# A three-helix minibinder on an EAL/HD-GYP-type signalling protein

The target was the EAL and modified HD-GYP domain-containing signal transduction protein from Anaerobranca californiensis; the sequence used may be one domain of it.

Target sequence: MMEELSKVEPDFDKLEEIIQSDIGLTYRFLKLANSAFFAARQELKSVKQGLVRLGIVEIKKWMFLMLLIGVKTKENNELIKNSLIRGKMMELLAKEQRLFDPINYFLTGMFSAIDVLLNKPMEEILEDLSLDPEVKKALVGSHNKLREHLDFVLDYENLNFGKIENSPLLKEIGKGKVVKSYLKAIEWSKILEDI

The binder was a 78-residue minibinder.

Starting design: HSSSGDEEEDRILGKILMKILKADIAFGFRVARKNGDKEFYAALNRLQAASAGETDPESLAWYIAGFDASYRKSLANN

Modelled complex:
Amino acid sequence: MMEELSKVEPDFDKLEEIIQSDIGLTYRFLKLANSAFFAARQELKSVKQGLVRLGIVEIKKWMFLMLLIGVKTKENNELIKNSLIRGKMMELLAKEQRLFDPINYFLTGMFSAIDVLLNKPMEEILEDLSLDPEVKKALVGSHNKLREHLDFVLDYENLNFGKIENSPLLKEIGKGKVVKSYLKAIEWSKILEDI
Amino acid sequence: HSSSGDEEEDRILGKILMKILKADIAFGFRVARKNGDKEFYAALNRLQAASAGETDPESLAWYIAGFDASYRKSLANN
Repeated sequence: MMEELSKVEPDFDKLEEIIQSDIGLTYRFLKLANSAFFAARQELKSVKQGLVRLGIVEIKKWMFLMLLIGVKTKENNELIKNSLIRGKMMELLAKEQRLFDPINYFLTGMFSAIDVLLNKPMEEILEDLSLDPEVKKALVGSHNKLREHLDFVLDYENLNFGKIENSPLLKEIGKGKVVKSYLKAIEWSKILEDI
Repeated sequence: HSSSGDEEEDRILGKILMKILKADIAFGFRVARKNGDKEFYAALNRLQAASAGETDPESLAWYIAGFDASYRKSLANN
């Protein structure tokens, strides 16, 4: 599954086969697709319908989300929840700025603590993940736009208000939109409690 | 500039923020009282210091949401 998602243009027929080969994946895929994106319209009854309606970007988000949830334990549940909220908040901040790659902001935030979750060095984990190179750079601490946003959110979580008060990000979008993005991320994370 | 849609969204998000904050603070006090959680009380002191004298609603929401995010991170580290 990760190998197919690493391709620039993944083959939907191959993704369909992978998901359908596992009853648990089929169930989780249809449940999320019906709950998150199409609940008010028409129930999706097949993996193929879900793949067509979600599109490749949302399918990639779902697959990486399942990978993260797959390492969940009773002891790390709160860190999983926090990682999900952080990823969604970063995606929403990127959308507010009309950046072209909001999925990369989502993935950077969501995987920011994967080294703690797996008790392994970040670089070792990233060798096995088909993430965009810019996401991998941000996760290992290299400076880029993705890392700049991650550091902003981490400083906000640490109440380092003075450190971020004059940041270009905050000047561009304002405190109000940061708060709204956080609250929307909280609401989004509640949808995942049914998965 | 606001429209009726933006004002309604702001009102709904404000209600969600207050509901989340009340639940998180109440839970945090119960845990801190039971376990003596120094990190929770340190976060409250930082919130109080950062918001001292602030009357602007957007800035207050900024500090309150930051406190909520800090508390959730504290839960994640336990």

No binding was measured here: the structures, and every verdict of stronger or weaker binding, came from computation.

In the starting model, helix 3 of the binder did most of the work. Its W62 sat among target residues F152, Y156, F161, I164, L170, K175, V178 and V179, and its backbone hydrogen-bonded to target Y156, as did that of binder G66. Further along, binder D68 and R72 hydrogen-bonded to target Y182, and K73 to target N158. Binder L75 and A76 lay against target E78. Helix 2 added R46 against target L159 and A50 against target F161. Helix 1 sat at the edge, with D10 in a salt bridge to target K180. This was the first working design.

## Helix 3 and its central tryptophan

The first mutant was A50→Y/G66→Y/K73→W. Swapping these in was predicted to leave a much weaker binder of the target, so the working design stood. The binder's A50 had touched target F161, G66 had given a backbone hydrogen bond to target Y156, and K73 had hydrogen-bonded to target N158. The model found no reliable placement for the mutant, so its new contacts cannot be read. Three larger aromatic side chains may simply have been too bulky, but the model does not say which mattered.

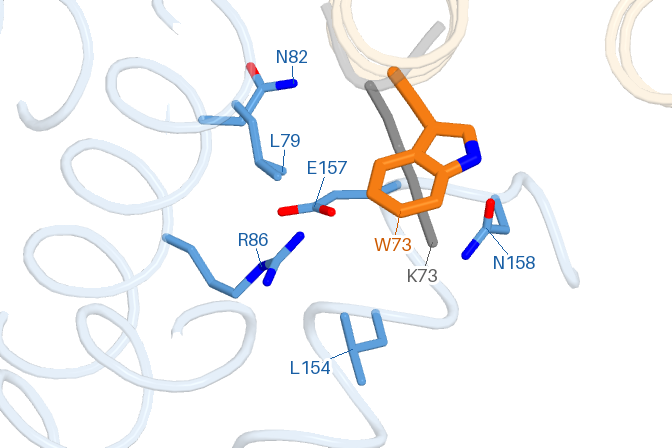
K73→W on the binder, old side chain gray and new one orange, with target residues L79, N82, R86, L154, E157 and N158 in blue. In every panel, a dashed line is a polar contact in that particular model; only those that persist from model to model count as bonds in the text.

The next mutant paired E9→D with W62→T. The E9→D/W62→T variant bound the target much worse, probably, and was not carried forward. E9 had no steady contact with the target, whereas W62 filled the largest greasy contact in the interface. Threonine is far smaller and more polar, which probably left that surface poorly covered. Again the predicted pose was unreliable, so this rests on what was removed.

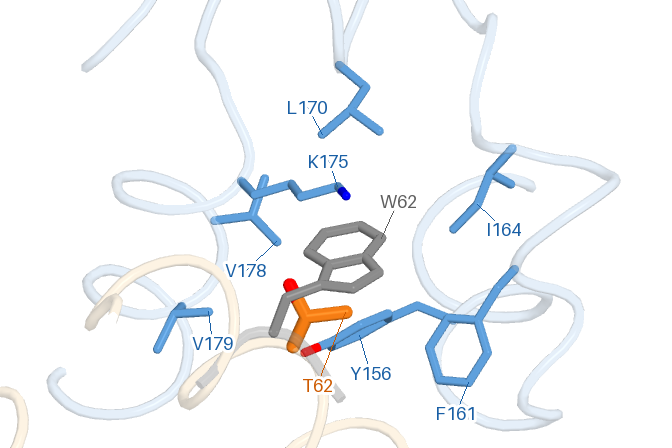
W62→T on the binder, laid onto the earlier design's pose, near target residues Y156, F161, I164, L170, K175, V178 and V179.

## The charged edge: D10, D68 and K73

Next came D10→G/S59→Y/D68→L. Probably, this left the binder binding the target less tightly, and the working design stayed as it was. Glycine at 10 gave up the salt bridge to target K180. Y59 gained packing against target K175, and L68 lay against target Y182 and I186, but the hydrogen bond from D68 to Y182 was gone. The neighbouring binder R72 also lost its hydrogen bond to Y182. Greasy contact probably did not repay the lost polar ones.

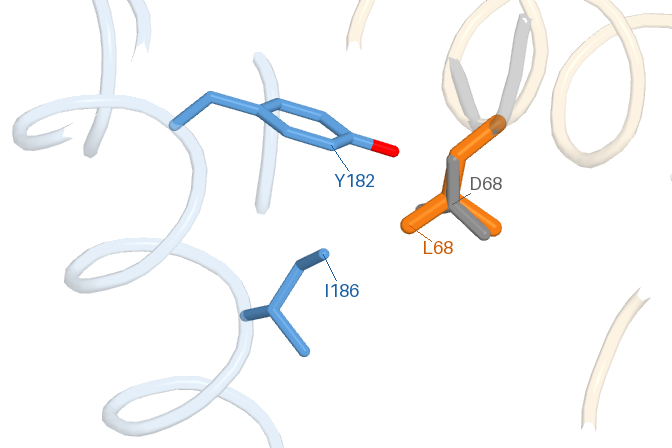
D68→L on the binder beside target residues Y182 and I186.

The same edge was altered again in D10→L/L17→Y/K73→R. Swapping these in was predicted to leave about as good a binder of the target, and the working design was kept. L10 and Y17 made no steady contact, so the helix 1 contacts to target K180 and L183 were lost. R73 instead formed a salt bridge with target E157 and hydrogen-bonded to the backbone of target L154. Arginine keeps lysine's positive charge, and its new contacts may have offset the losses.

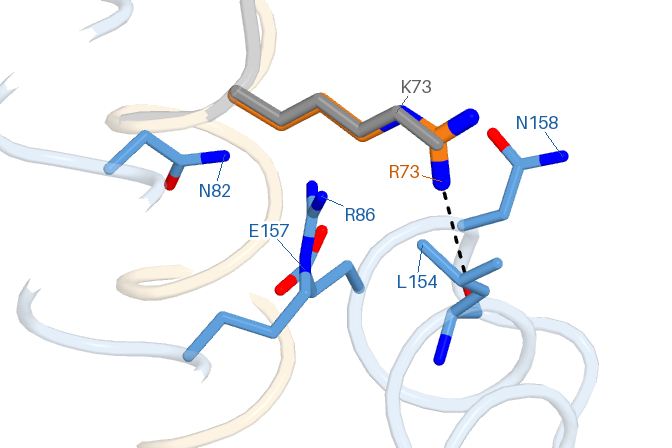
K73→R on the binder with target residues N82, R86, L154, E157 and N158.

## The small residues of helix 3

Three helix 3 positions changed together in G66→I/D68→Y/A76→Y. The variant bound the target much worse, probably, and was set aside. In the working design, G66 supplied its backbone hydrogen bond to target Y156, D68 hydrogen-bonded to target Y182, and A76 rested on target E78 and L79. No dependable pose emerged for the mutant. All three side chains grew, and crowding is a likely cause, though it cannot be pinned to one of them.

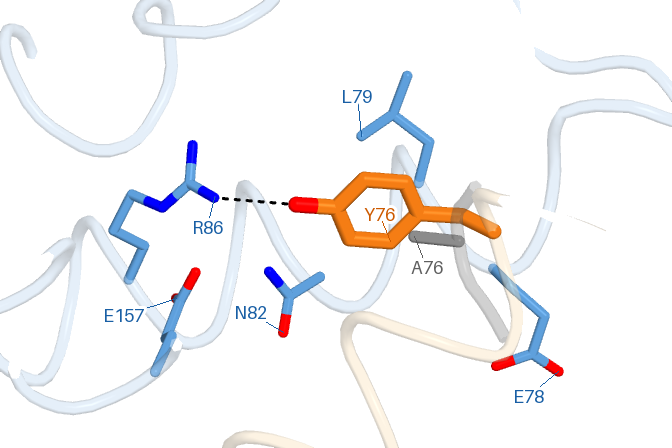
A76→Y on the binder near target residues E78, L79, N82, R86 and E157.

The A65→L/F67→W mutant also added bulk. Probably, it left the binder binding the target less tightly, so neither substitution was kept. L65 did reach more of the target, touching V179, Y182 and L183 where A65 had met only V179. W67, like F67, only grazed target L159. Elsewhere, binder E58 lost its contacts with target K175 and G176, and W62 lost F152. The larger leucine may have gained its contacts at its neighbours' expense.

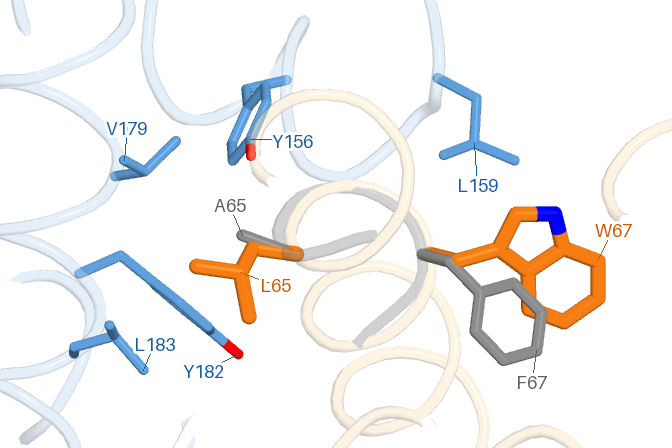
A65→L and F67→W on the binder, with target residues Y156, L159, V179, Y182 and L183.

A smaller change followed in S59→A/A69→V. Swapping these in was predicted to leave a much weaker binder of the target, and the working design did not change. S59 had only brushed target K175, but A69 sat against target E157 and Y182 and gave a backbone hydrogen bond to Y182. The mutant's pose was too uncertain to read. Valine's extra bulk at this close contact is a plausible cause, not an isolated one.

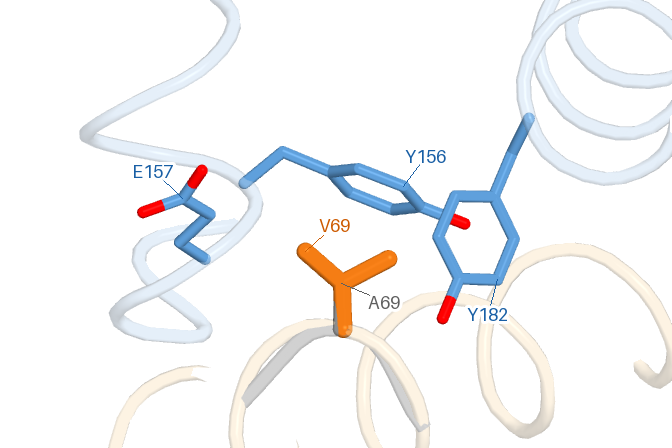
A69→V on the binder with target residues Y156, E157 and Y182.

## The pocket around position 62

Position 62 was revisited in A23→K/A49→E/W62→F. This variant bound the target better, probably, and all three substitutions were carried into the working design. K23 and E49 made no steady contact with the target, as before. F62 kept the backbone hydrogen bond to target Y156 and most of the tryptophan's greasy contacts, giving up F152 and I164. Binder Y63 gained a hydrogen bond to target E165. A smaller aromatic ring evidently could still serve the pocket, but the gain belongs to the trio.

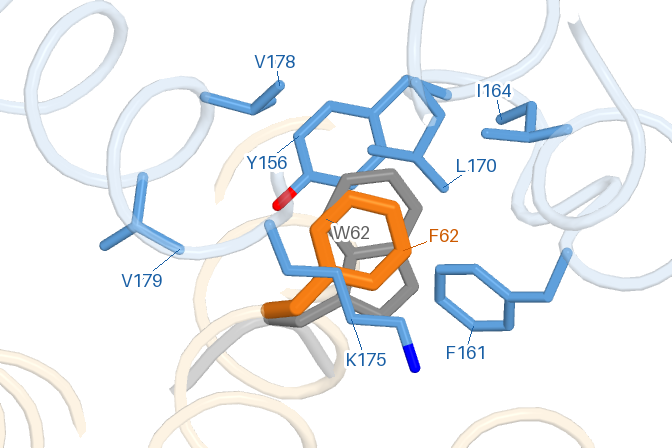
W62→F on the binder among target residues Y156, F161, I164, L170, K175, V178 and V179.

From this new working design came F62→I/Y63→H/L75→V. Probably, it left the binder binding the target just as tightly, and the working design was retained. I62 held on to target K175, V178 and V179 but lost Y156, F161 and L170. H63 lost target E165, while V75 still met target E78. Binder A43 and L47, on helix 2, gained contact with target L159, and L47 also reached F161. Those gains may have balanced the smaller reach of isoleucine.

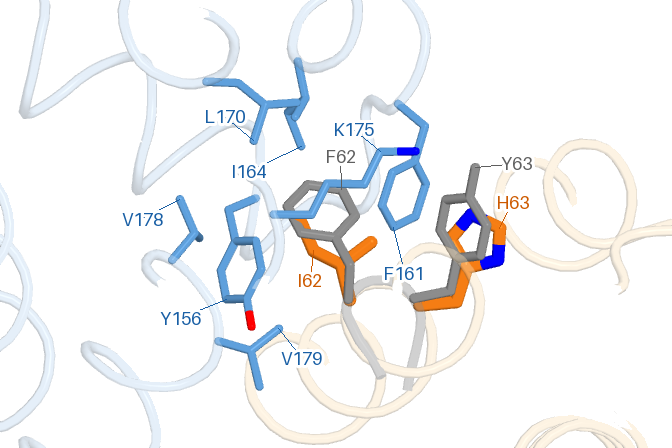
F62→I and Y63→H on the binder, with target residues Y156, F161, I164, L170, K175, V178 and V179.

## E58, D68 and A69

The E58→A/D68→T mutant trimmed two acidic residues. Swapping these in was predicted to leave a weaker binder of the target, so E58 and D68 stayed. A58 only skimmed target K175 and G176, losing the hydrogen bond to G176's backbone. T68 still lay against target Y182 but no longer hydrogen-bonded to it. Losing two polar contacts fits the result, without showing which counted.

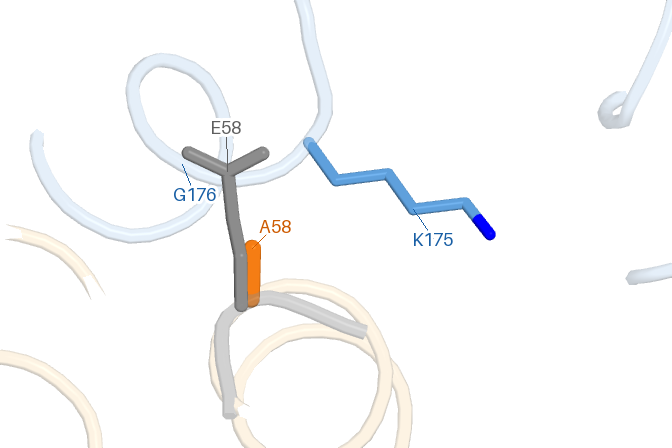
E58→A on the binder beside target residues K175 and G176.

Gentler changes were made in D68→N/A69→S. The variant bound the target worse, probably, and was dropped. Yet N68 kept its hydrogen bond to target Y182, and S69 kept every listed contact of A69. The visible losses were elsewhere: binder I16 left target L183, and E58 lost its hydrogen bond to the backbone of G176. The contacts at the altered positions do not explain the outcome.

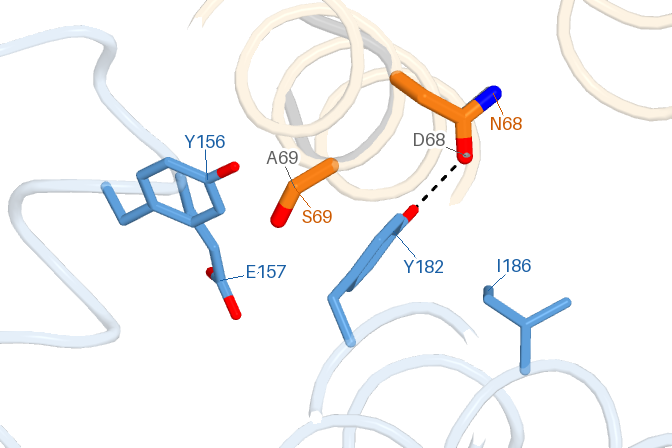
D68→N and A69→S on the binder, with target residues Y156, E157, Y182 and I186.

## G66 and its neighbours

Tryptophan was placed on two helices in I20→W/G66→W. Probably, this left the binder binding the target much less tightly, and the working design was unchanged. I20 had only grazed target L183, while G66 made its backbone hydrogen bond to target Y156. The mutant had no trustworthy pose. Glycine has no side chain, so a large ring at 66 probably had no room, although I20→W was not tested separately.

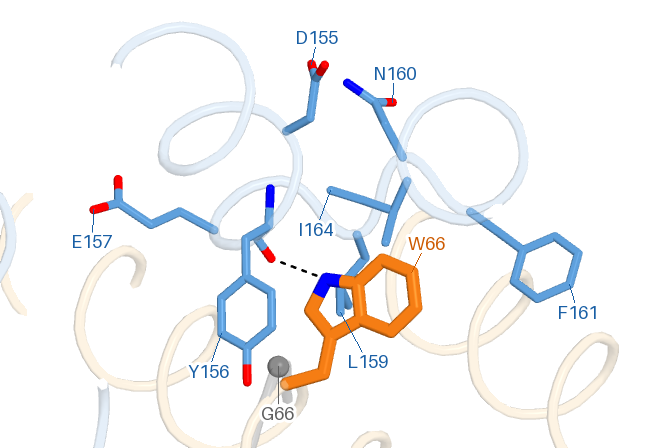
G66→W on the binder near target residues D155, Y156, E157, L159, N160, F161 and I164.

The S59→D/D68→W mutant moved an acidic group along the helix. Swapping these in was predicted to leave a much weaker binder of the target, and S59 and D68 were kept. D59 turned a hydrogen bond with target K175 into a salt bridge, and W68 still touched target Y182 but lost D68's hydrogen bond to it. Binder R72 shifted from target I186 towards I85 and E78. The lost polar contact may have contributed, but the contacts do not account for so large a drop.

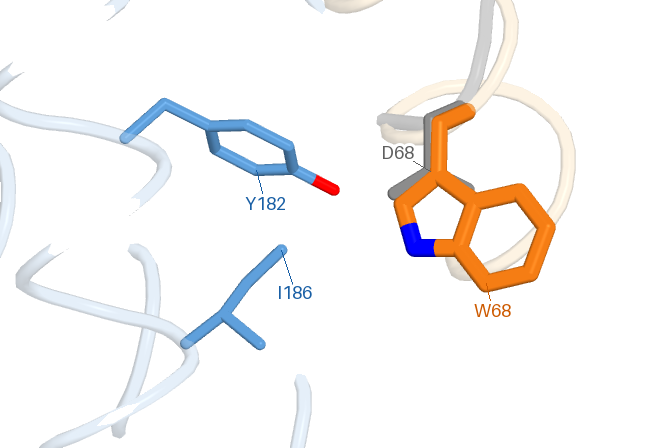
D68→W on the binder with target residues Y182 and I186.

## The far end of helix 3 and the helix 1 edge

Edge contacts were thinned in E9→Q/R72→H/A76→G. The variant bound the target about equally, probably, and the working design was kept. Q9 lost a salt bridge to target K180. H72 lost R72's hydrogen bond to target Y182 but stayed against I186, and G76 only skimmed target E78 and L79. Binder D68 gained a backbone hydrogen bond to Y182, which may have offset part of this.

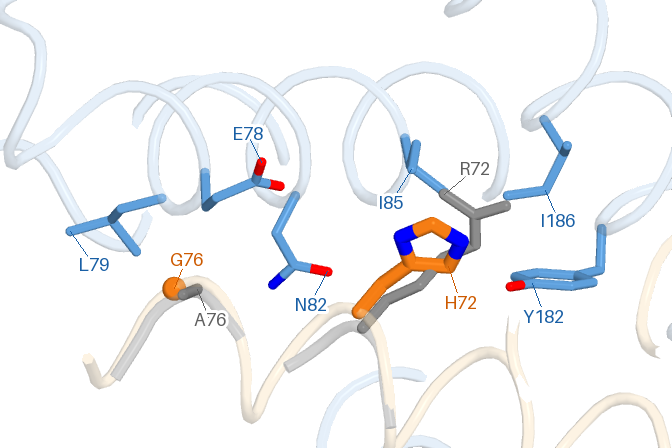
R72→H and A76→G on the binder, with target residues E78, L79, N82, I85, Y182 and I186.

Helix 1 alone was altered in I20→K/K23→R. Probably, this left the binder binding the target just as tightly, so neither change was adopted. K20 gave up a marginal contact with target L183, and position 23 had no steady contact before or after. With so little to lose at either position, a small effect is unsurprising.

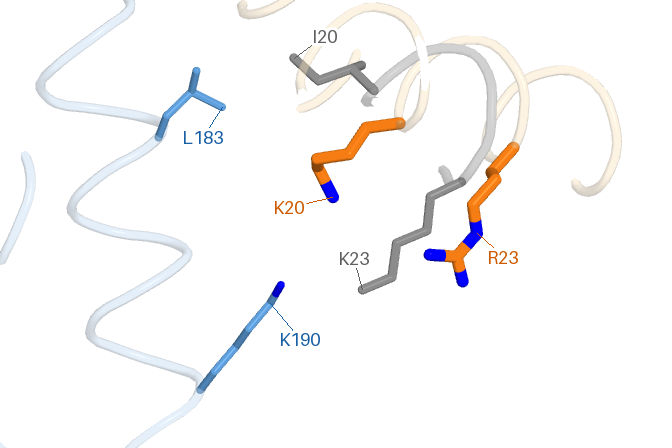
I20→K and K23→R on the binder near target residues L183 and K190.

## Helix 2 against L159, and E58 again

A43→T/E58→A joined a helix 2 change to one seen earlier. Swapping these in was predicted to leave a far stronger binder of the target, and both were carried forward. T43 packed against target N158 and L159, where A43 had barely reached L159. Binder R46 now hydrogen-bonded to the backbone of L159, and L47 met L159 and F161. A58 kept only a faint contact with target K175. Threonine's larger side chain probably helped at 43, but the two substitutions were not separated.

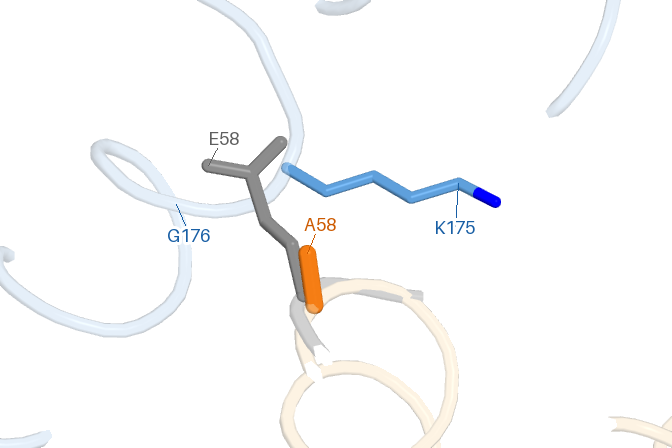
E58→A on the binder beside target residues K175 and G176.

## The best design

The A43→T/E58→A mutant was the best design overall, predicted to bind far more strongly than the start. It differed from the start by A23→K, A43→T, A49→E, E58→A and W62→F.

Final design: HSSSGDEEEDRILGKILMKILKKDIAFGFRVARKNGDKEFYATLNRLQEASAGETDPASLAFYIAGFDASYRKSLANN

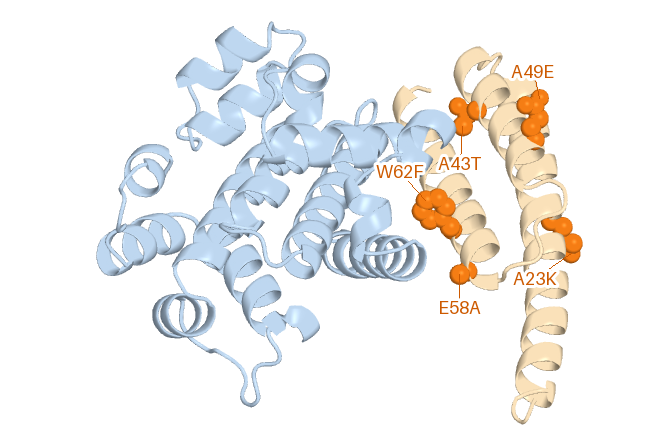
The whole final complex, target pale blue and binder pale orange, with the side chains that differ from the start as orange spheres.

## What this target wants from a binder

The predictions favor a greasy side chain at binder position 62, facing target Y156, L170, K175, V178 and V179. Phenylalanine sat in the best design and isoleucine in an equal one; threonine appeared in a much weaker one.

They favor glycine at 66, where tyrosine, isoleucine and tryptophan each came with a large loss, and alanine at 69, where both valine and serine came with losses. Alanine also looks safer than leucine at 65. Every one of these changes had company, so the blame is shared.

Aspartate at 68, hydrogen-bonded to target Y182, is worth keeping: leucine, tyrosine, threonine, asparagine and tryptophan all appeared in weaker mutants. At 73, a long basic side chain suits target E157 and N158, and tryptophan looks risky. Position 76 appeared to tolerate glycine, but tyrosine came with a large loss.

On helix 2, threonine at 43, arginine at 46 and leucine at 47 together cover target N158, L159 and F161. Alanine at 58 remains unsettled, having appeared in both a weaker mutant and the best one. Helix 1 makes none of the final design's confident contacts, and several changes there seemed to cost little. The main thing to avoid is bulk where helix 3 lies close to the target.